User: The target is a transcription regulator TrmB N-terminal domain-containing protein from the TACK group, possibly one domain of it: MKMLTSKISIEDVMHCLLGLSRDEIRAYFAILEKPMTVEEIAETLGKSKPTAYRIAIKLTNMGLLIRKPHIIERGGYYYKYEAVEPEKVKRGIQEVLNMVCKKILDALNQDFNEVRRRLQSSSQG

The starting design is a 92-residue minibinder: SSVEEFVDDVIEENVGDFQEAPPLAQLILSNLARLFFMQKYGLSSEEAAKVAEKVGKRVSNFLKQGDKSEEEIKQELLAAMEEGDKIIEAAQ

Backbone model:
Amino acid sequence: MKMLTSKISIEDVMHCLLGLSRDEIRAYFAILEKPMTVEEIAETLGKSKPTAYRIAIKLTNMGLLIRKPHIIERGGYYYKYEAVEPEKVKRGIQEVLNMVCKKILDALNQDFNEVRRRLQSSSQG
Amino acid sequence: SSVEEFVDDVIEENVGDFQEAPPLAQLILSNLARLFFMQKYGLSSEEAAKVAEKVGKRVSNFLKQGDKSEEEIKQELLAAMEEGDKIIEAAQ
């Protein structure tokens, strides 16, 4: 976690809250500029095709990318990955954070009161 | 149960967005379910993500059928989370 003297970036939020690596974050923003094939992702990141494929699959599974088929004139298919819009991603991050914050606050409130009651019980006994 | 409480909380906060934006539901659910499974089973983020993606995709596909009530969405999410529990428990 960065020190309080540093501004928290969106990359920090995506890393800390969503568990994304630097390369995964770079891939999302690159694909946001235009839809990409796995080969284009690999070239953009300077990584192997298997690595780019794993990144694309992870981001798709997390709901940050959508895989879209494209039909070739003679009836084949290839896939491009398309980034989910930043406003939707931000909305999703906000809801994840909201749920986590609620759970933490509930736990803090319950745990402290429970401990206090136990200590009070023991002194009365 | 912890699954029932999780489902209630998620639906209470998000049902309107889910009814209007199935891709948003997929993003929210895949991440919240991942955190839930990490906590419940002690899984790594990567292990939990595999199961959580199934939850998010299942509910998103259900929502794309259109015209789902809050109760129907709640029951589908509950079923998806219970399926996730079964997958994890079978692998352990």
């Amino acid at each position: 976690m960065k020190m309080l003297t540093s501004k928290i970036s969106i990359e920090d939020v995506m890393h800390c809250l969503l568990g994304l690596s630097r390369d995964e974050i770079r891939a999302y923003f690159a694909i946001l500029e235009k839809p990409m094939t796995v080969e284009e992702i690999a070239e953009t990141l300077g990584k192997s095709k298997p690595t780019a494929y794993r990144i694309a699959i992870k981001l798709t599974n997390m709901g940050l990318l959508i895989r879209k088929p494209h039909i070739i004139e003679r009836g084949g298919y290839y896939y491009k990955y398309e980034a989910v819009e930043p406003e939707k991603v931000k909305r999703g991050i906000q809801e994840v954070l909201n749920m986590v914050c609620k759970k933490i606050l509930d736990a803090l409130n319950q745990d402290f009161n429970e401990v206090r009651r136990r200590l009070q019980s023991s002194s009365q006994g | 149960s912890s699954v029932e409480e999780f489902v209630d909380d998620v639906i209470e906060e998000n049902v309107g967005d889910f009814q209007e934006a199935p891709p948003l539901a997929q993003l929210i659910l895949s991440n919240l379910a991942r955190l839930f499974f990490m906590q419940k089973y002690g899984l790594s983020s990567e292990e939990a993500a595999k199961v959580a993606e199934k939850v998010g995709k299942r509910v998103s596909n259900f929502l794309k059928q259109g015209d789902k009530s809050e109760e129907e969405i709640k029951q589908e999410l509950l079923a998806a989370m219970e399926e996730g529990d079964k997958i994890i428990e079978a692998a352990q």

Where is the site?

Reply: It spans target residues L17 to G19, T60 to L64, and a helical stretch from K88 to K103. The starting design has no reliable pose there. All structures, and all verdicts on whether binding rises, falls or holds, are computed rather than measured.

User: Is binding gained or reduced with A21D+L27F?

Reply: Gained, by prediction, and this becomes the running best. The binder now takes a defined pose. Its F27, on helix 2, rests against target L18, L64, G92 and I93, while its loop residue D21 forms a salt bridge with target K88. An aromatic ring plausibly suits that nonpolar patch, but either substitution could be responsible.

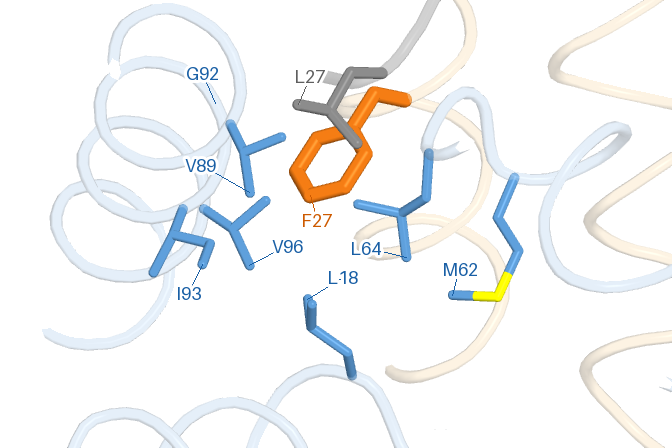
L27F near target L18, L64, G92 and I93, with the old side chain gray, the new one orange and target residues blue. Here and below, any dashes link polar atoms that lie close in one sampled model; the text follows the consensus of the predictions, so the two can differ.

User: I'm deciding whether to order V10F+F27M. Does it bind better or worse than the running best?

Reply: Worse; predicted binding drops. Binder position 10, on helix 1, only grazes target M99 either way. Methionine at 27 keeps the ring's partners and adds target M62, G63 and V89, so a rigid, flat shape may matter more than reach.

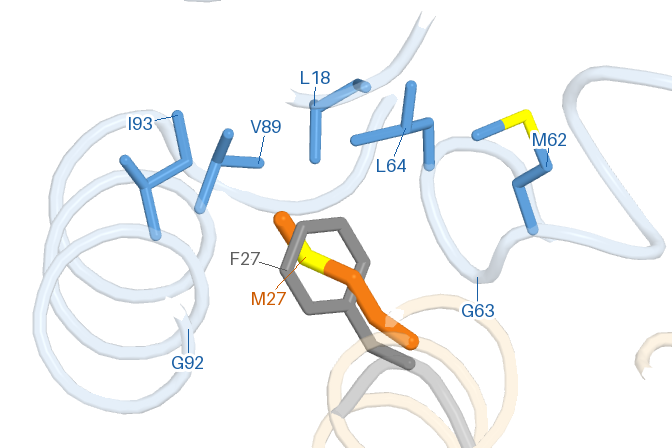
F27M among target L18, M62, L64, V89 and I93.

User: True or false: D21L+I28T makes it a weaker binder.

Reply: True, it is predicted to weaken. Leucine at 21 gives up the salt bridge to target K88 and leans on target R91. On helix 2, threonine at 28 hydrogen-bonds to target E95 but loses isoleucine's contact with target G92. Binder D17 and L24 also gain contact with E95, apparently without making up the loss.

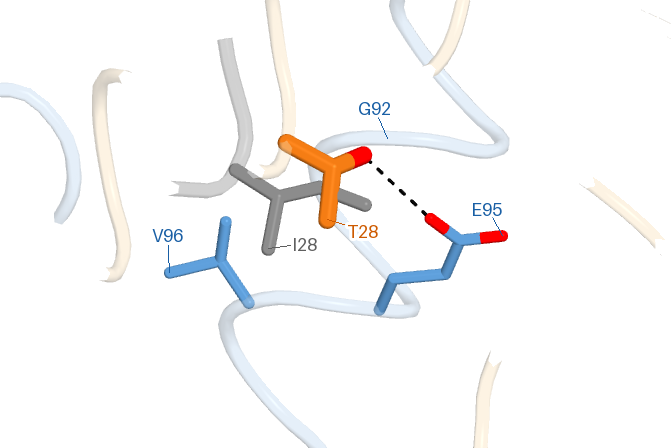
I28T beside target G92, E95 and V96.

User: Characterise the binding outcome of Q26M+F27Y.

Reply: Severely impaired binding is predicted, with no dependable pose. Binder Q26, on helix 2, only brushes target N61 in the running best, whereas F27 sits in the nonpolar patch. Tyrosine's added hydroxyl may be hard to accommodate there, though this step cannot separate the two substitutions.

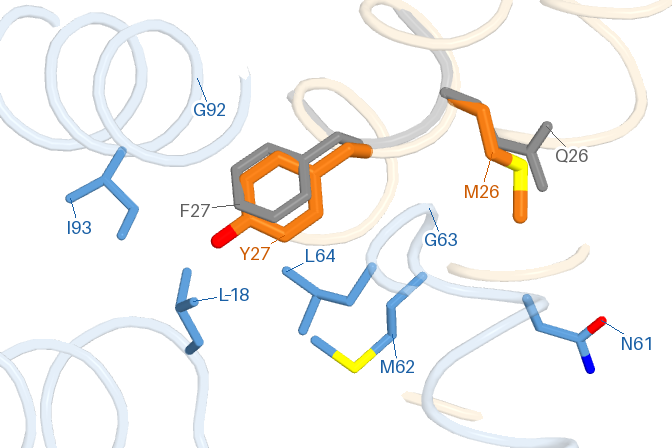
Q26M+F27Y laid onto the earlier design's pose, near target L18, N61, L64 and I93.

User: After D21E+K57I, how well does it bind?

Reply: Much better than before, by prediction, so both substitutions carry forward. The longer glutamate at 21 pairs with target R91 instead of K88. On helix 3, binder K57 has no lasting target contact, while isoleucine lies against target N61. Binder Q26 also gains a hydrogen bond to the target's T60 backbone and contact with G63, and binder F27 reaches target M62. This side of the interface seems to seat more closely.

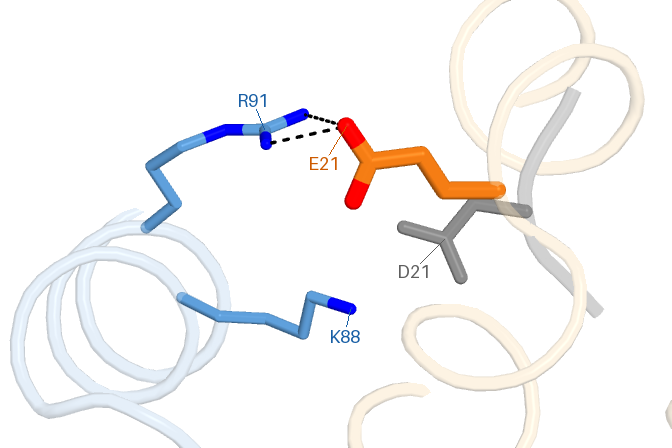
D21E with target K88 and R91.

User: Does F27Y+E53T favour binding or disfavour it?

Reply: It strongly disfavours it in the model, leaving no trustworthy pose. Besides adding the hydroxyl at 27, it removes binder E53, a helix 3 residue that touches and hydrogen-bonds to target N61. Threonine may be too short to do the same.

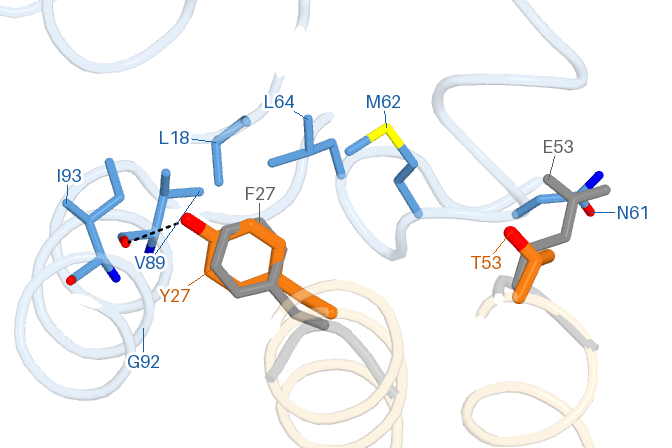
F27Y+E53T near target L18, N61, M62 and L64.

User: Is binding gained or reduced with D9Y+F27Y?

Reply: Greatly reduced, by prediction, although a pose survives. On helix 1, tyrosine at 9 makes fuller contact with target M99 and K102 than aspartate does. Tyrosine at 27 hydrogen-bonds to the target's V89 backbone but loses target M62 and I93. Satisfying the hydroxyl may pull the ring out of its preferred seat.

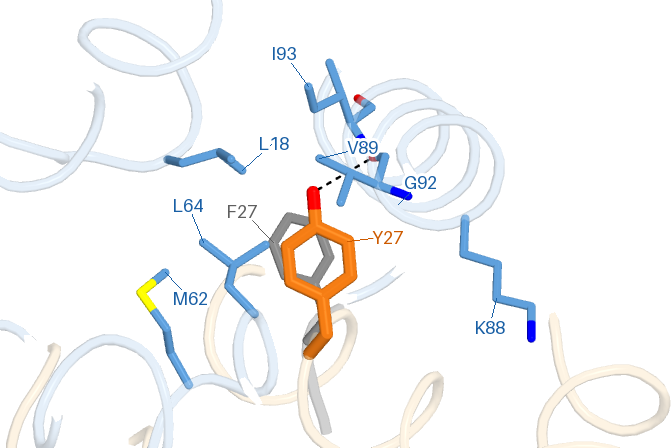
F27Y among target L18, M62, L64, V89 and I93.

User: If I order E21D+N31T, should I expect better or worse binding than the running best?

Reply: Worse; computed binding drops. Aspartate at 21 moves the salt bridge from target R91 back to K88. Binder position 31, on helix 2, meets target L18 and V96 as either asparagine or threonine. The contacts do not clearly explain the decline.

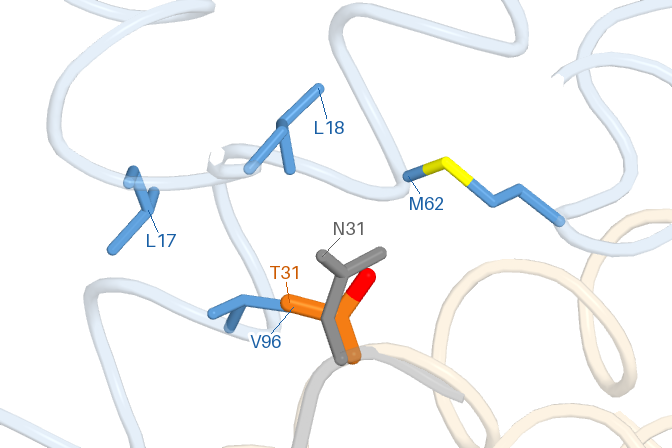
N31T beside target L17, L18, M62 and V96.

User: True or false: E12L+N31H weakens binding.

Reply: True, it becomes far weaker in the prediction. Leucine at 12, on helix 1, loses a faint contact with target K102. Histidine at 31 keeps target L18 and V96 and adds M62, while binder F27 loses M62. The bulkier histidine may intrude on its neighbour, and a new hydrogen bond from binder S30 to the target's N61 backbone does not rescue the variant.

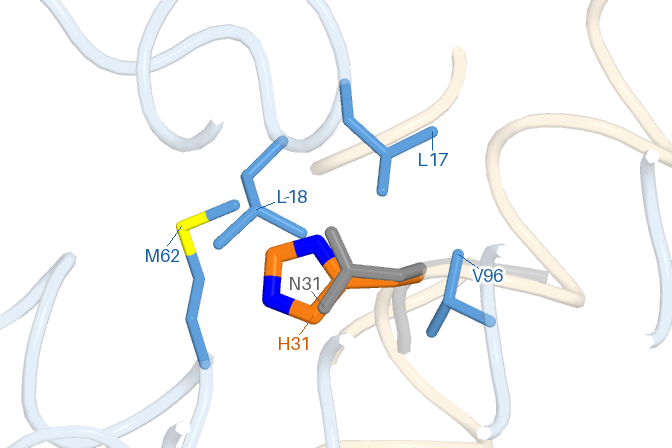
N31H beside target L18, M62 and V96.

User: Characterise the outcome of F27Y+R34A.

Reply: Modelled binding is badly impaired, and the binder cannot be placed with confidence. Its R34, on helix 2, normally lies against target L18 and hydrogen-bonds to the backbone of L17 and L18. Alanine's side chain cannot make those bonds, and tyrosine at 27 is again a suspect.

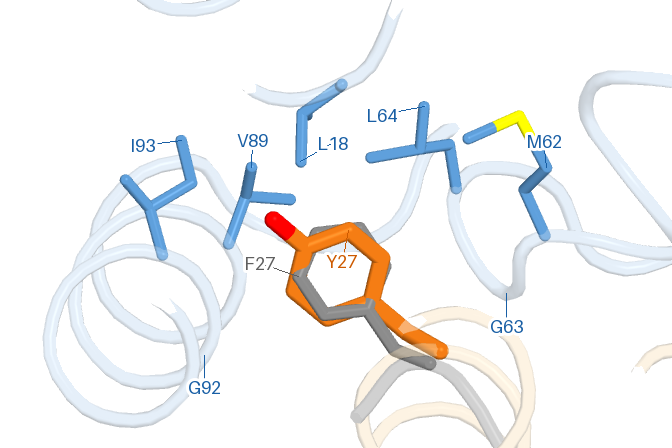
F27Y near target L18, M62, L64 and G92.

User: After N31I+S45E, how well does it bind?

Reply: Much less well than before, the model suggests. Isoleucine at 31 still meets target L18 and V96, and position 45 on helix 3 remains at the fringe, near target G19. Binder E21 gains a salt bridge to target K88, but binder E53 loses its hydrogen bond to target N61. Nonpolar neighbours alone seem a poor reason to make position 31 nonpolar.

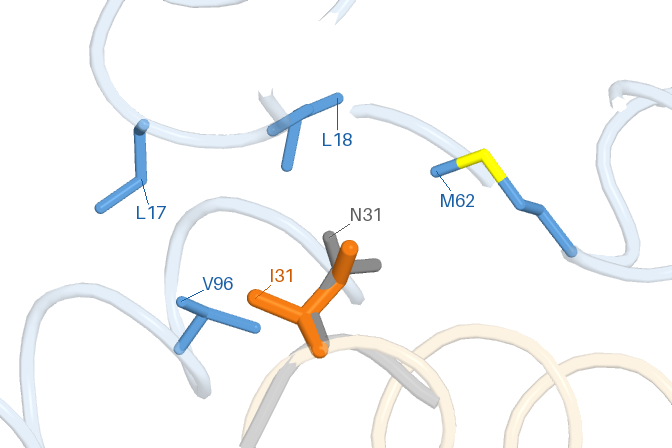
N31I with target L17, L18, M62 and V96.

User: Does Q26W+N31M favour binding or disfavour it?

Reply: It is predicted to disfavour it heavily, and no credible pose emerges. Binder Q26 hydrogen-bonds to the target backbone at T60 and N61, a job bulky tryptophan is unlikely to take over. Methionine also replaces the compact amide at 31, so either substitution could disturb the fit.

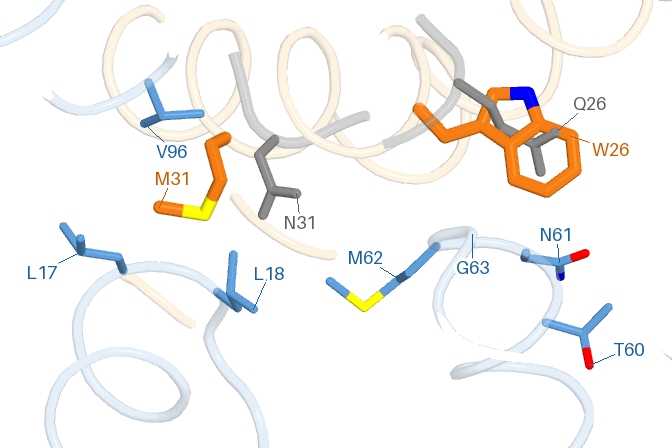
Q26W+N31M near target L18, T60, N61 and V96.

User: Is binding gained or reduced with E13Y+L24D?

Reply: Reduced, as computed. On helix 1, tyrosine at 13 keeps target M99 and adds K102. On helix 2, aspartate at 24 replaces leucine's glancing contacts with a salt bridge to target R91, but binder D17 loses its own bridge to R91. The new charge pair may simply displace an existing one.

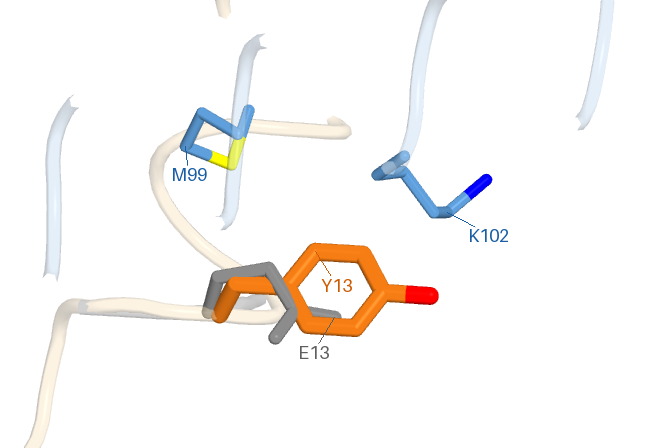
E13Y beside target M99 and K102.

User: I'm considering ordering N14T+E21D. Is it better or worse than the running best?

Reply: Better; predicted binding improves, and this is the new running best. On helix 1, binder N14 only skims target E95 and M99, whereas threonine settles against E95. Aspartate at 21 pairs with target K88 in place of R91. Binder E13 gains target K102, while binder Q26 loses target G63. Since E21D also appears in a losing pair, N14T may be the helpful change, but it is not tested alone.

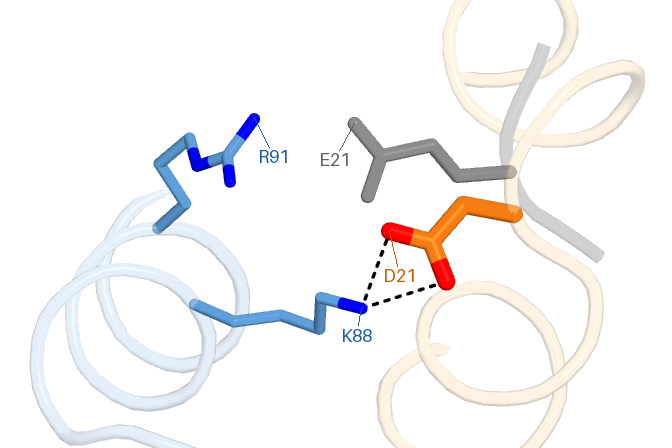
E21D with target K88 and R91.

User: True or false: F27Y+E53L makes it a weaker binder.

Reply: True, it is expected to be far weaker, with no settled pose. Leucine's side chain cannot reproduce the hydrogen bond from binder E53 to target N61. Tyrosine again brings a polar group to the patch around target L18, L64 and I93.

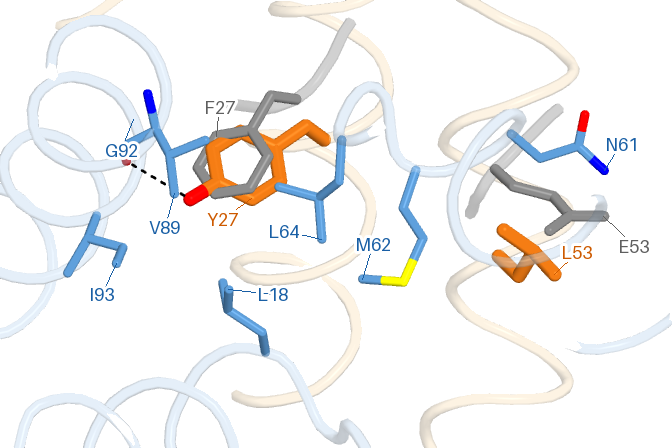
F27Y+E53L near target L18, N61, L64 and I93.

User: Characterise the binding outcome of I28N+R34W.

Reply: Predicted binding is sharply impaired, and the pose becomes uncertain. Asparagine puts a polar amide where binder I28 covers target G92 and E95. Tryptophan is unlikely to match the hydrogen bonds from binder R34 to the target's L17 and L18 backbone. F27 is intact here, so that ring seems insufficient on its own.

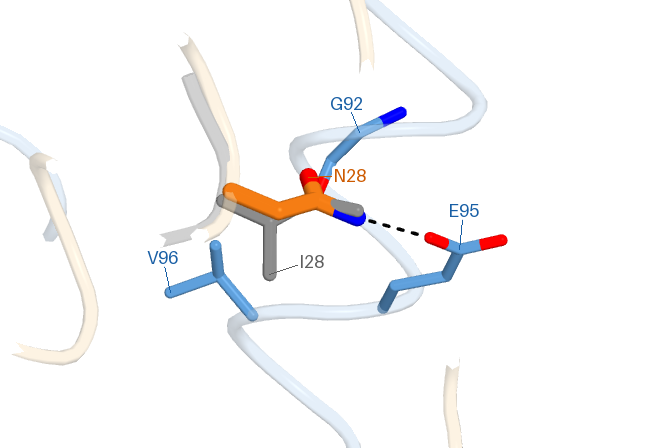
I28N beside target G92, E95 and V96.

User: After P23S+F27Y, how well does it bind?

Reply: Far less well, by prediction, with no convincing placement. Binder P23, on helix 2, has only marginal contact with target G63, though proline could help shape the backbone. Every pair containing F27Y fares much worse, whatever its partner, which points to the hydroxyl as a likely cause.

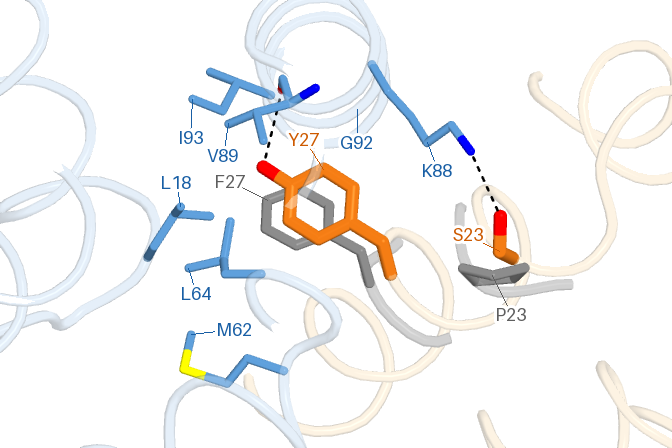
P23S+F27Y near target L18, M62, L64 and G92.

User: Does Q26I+R34A favour binding or disfavour it?

Reply: It strongly disfavours it in the model, and no reliable pose remains. Both substitutions remove side chains that hydrogen-bond to the target backbone: binder Q26 at target T60 and N61, and binder R34 at target L17 and L18. These bonds plausibly hold helix 2 in register, though their separate contributions are unresolved.

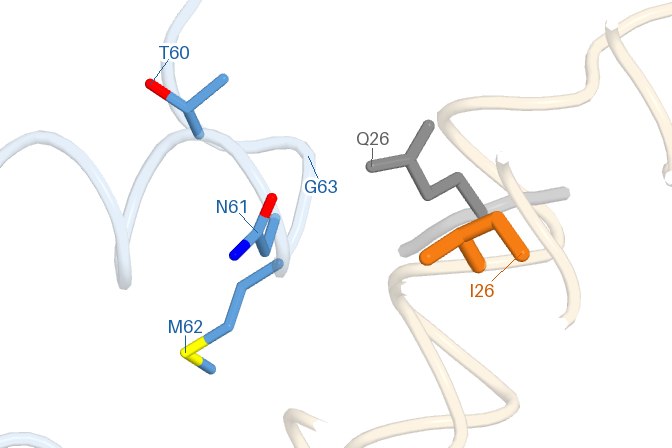
Q26I beside target T60, N61, M62 and G63.

User: Which design comes out best overall?

Reply: The one carrying N14T+A21D+L27F+K57I relative to the start. It has a confidently modelled interface and is predicted to bind far better than the starting design.

Its sequence is: SSVEEFVDDVIEETVGDFQEDPPLAQFILSNLARLFFMQKYGLSSEEAAKVAEKVGIRVSNFLKQGDKSEEEIKQELLAAMEEGDKIIEAAQ

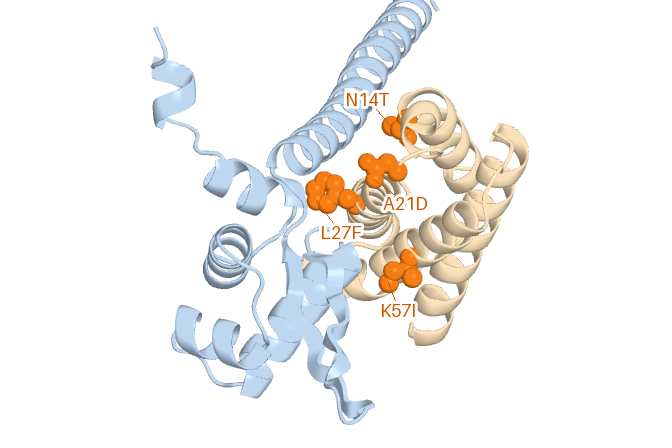
The whole final complex, with the target pale blue, the binder pale orange and side chains that differ from the start as orange spheres.

User: What does this target want from a binder?

Reply: The predictions favour an interface centred on binder helix 2, although substitutions come in pairs, so each position's role is inferred. Phenylalanine at 27 fits the patch of target L18, M62, L64, G92 and I93. Nonpolar I28 and L32 on the binder lie along the target helix, and compact N31 sits by target L18 and V96. On either side, binder Q26 and R34 supply long polar side chains that hydrogen-bond to the target backbone.

Around that core, the predictions favour binder E53 and I57 against target N61, threonine at 14 against target E95, and an acidic residue at 21. Aspartate there pairs with target K88, and glutamate mainly with R91.

They disfavour variants with tyrosine or, less severely, methionine at 27, polar residues at 28, or the tested replacements for binder Q26, N31, R34 and E53. Extra aromatic residues on helix 1 bring no evident benefit in the pairs tried. Keeping the ring's fit and the hydrogen bonds around it appears to matter more than adding contacts.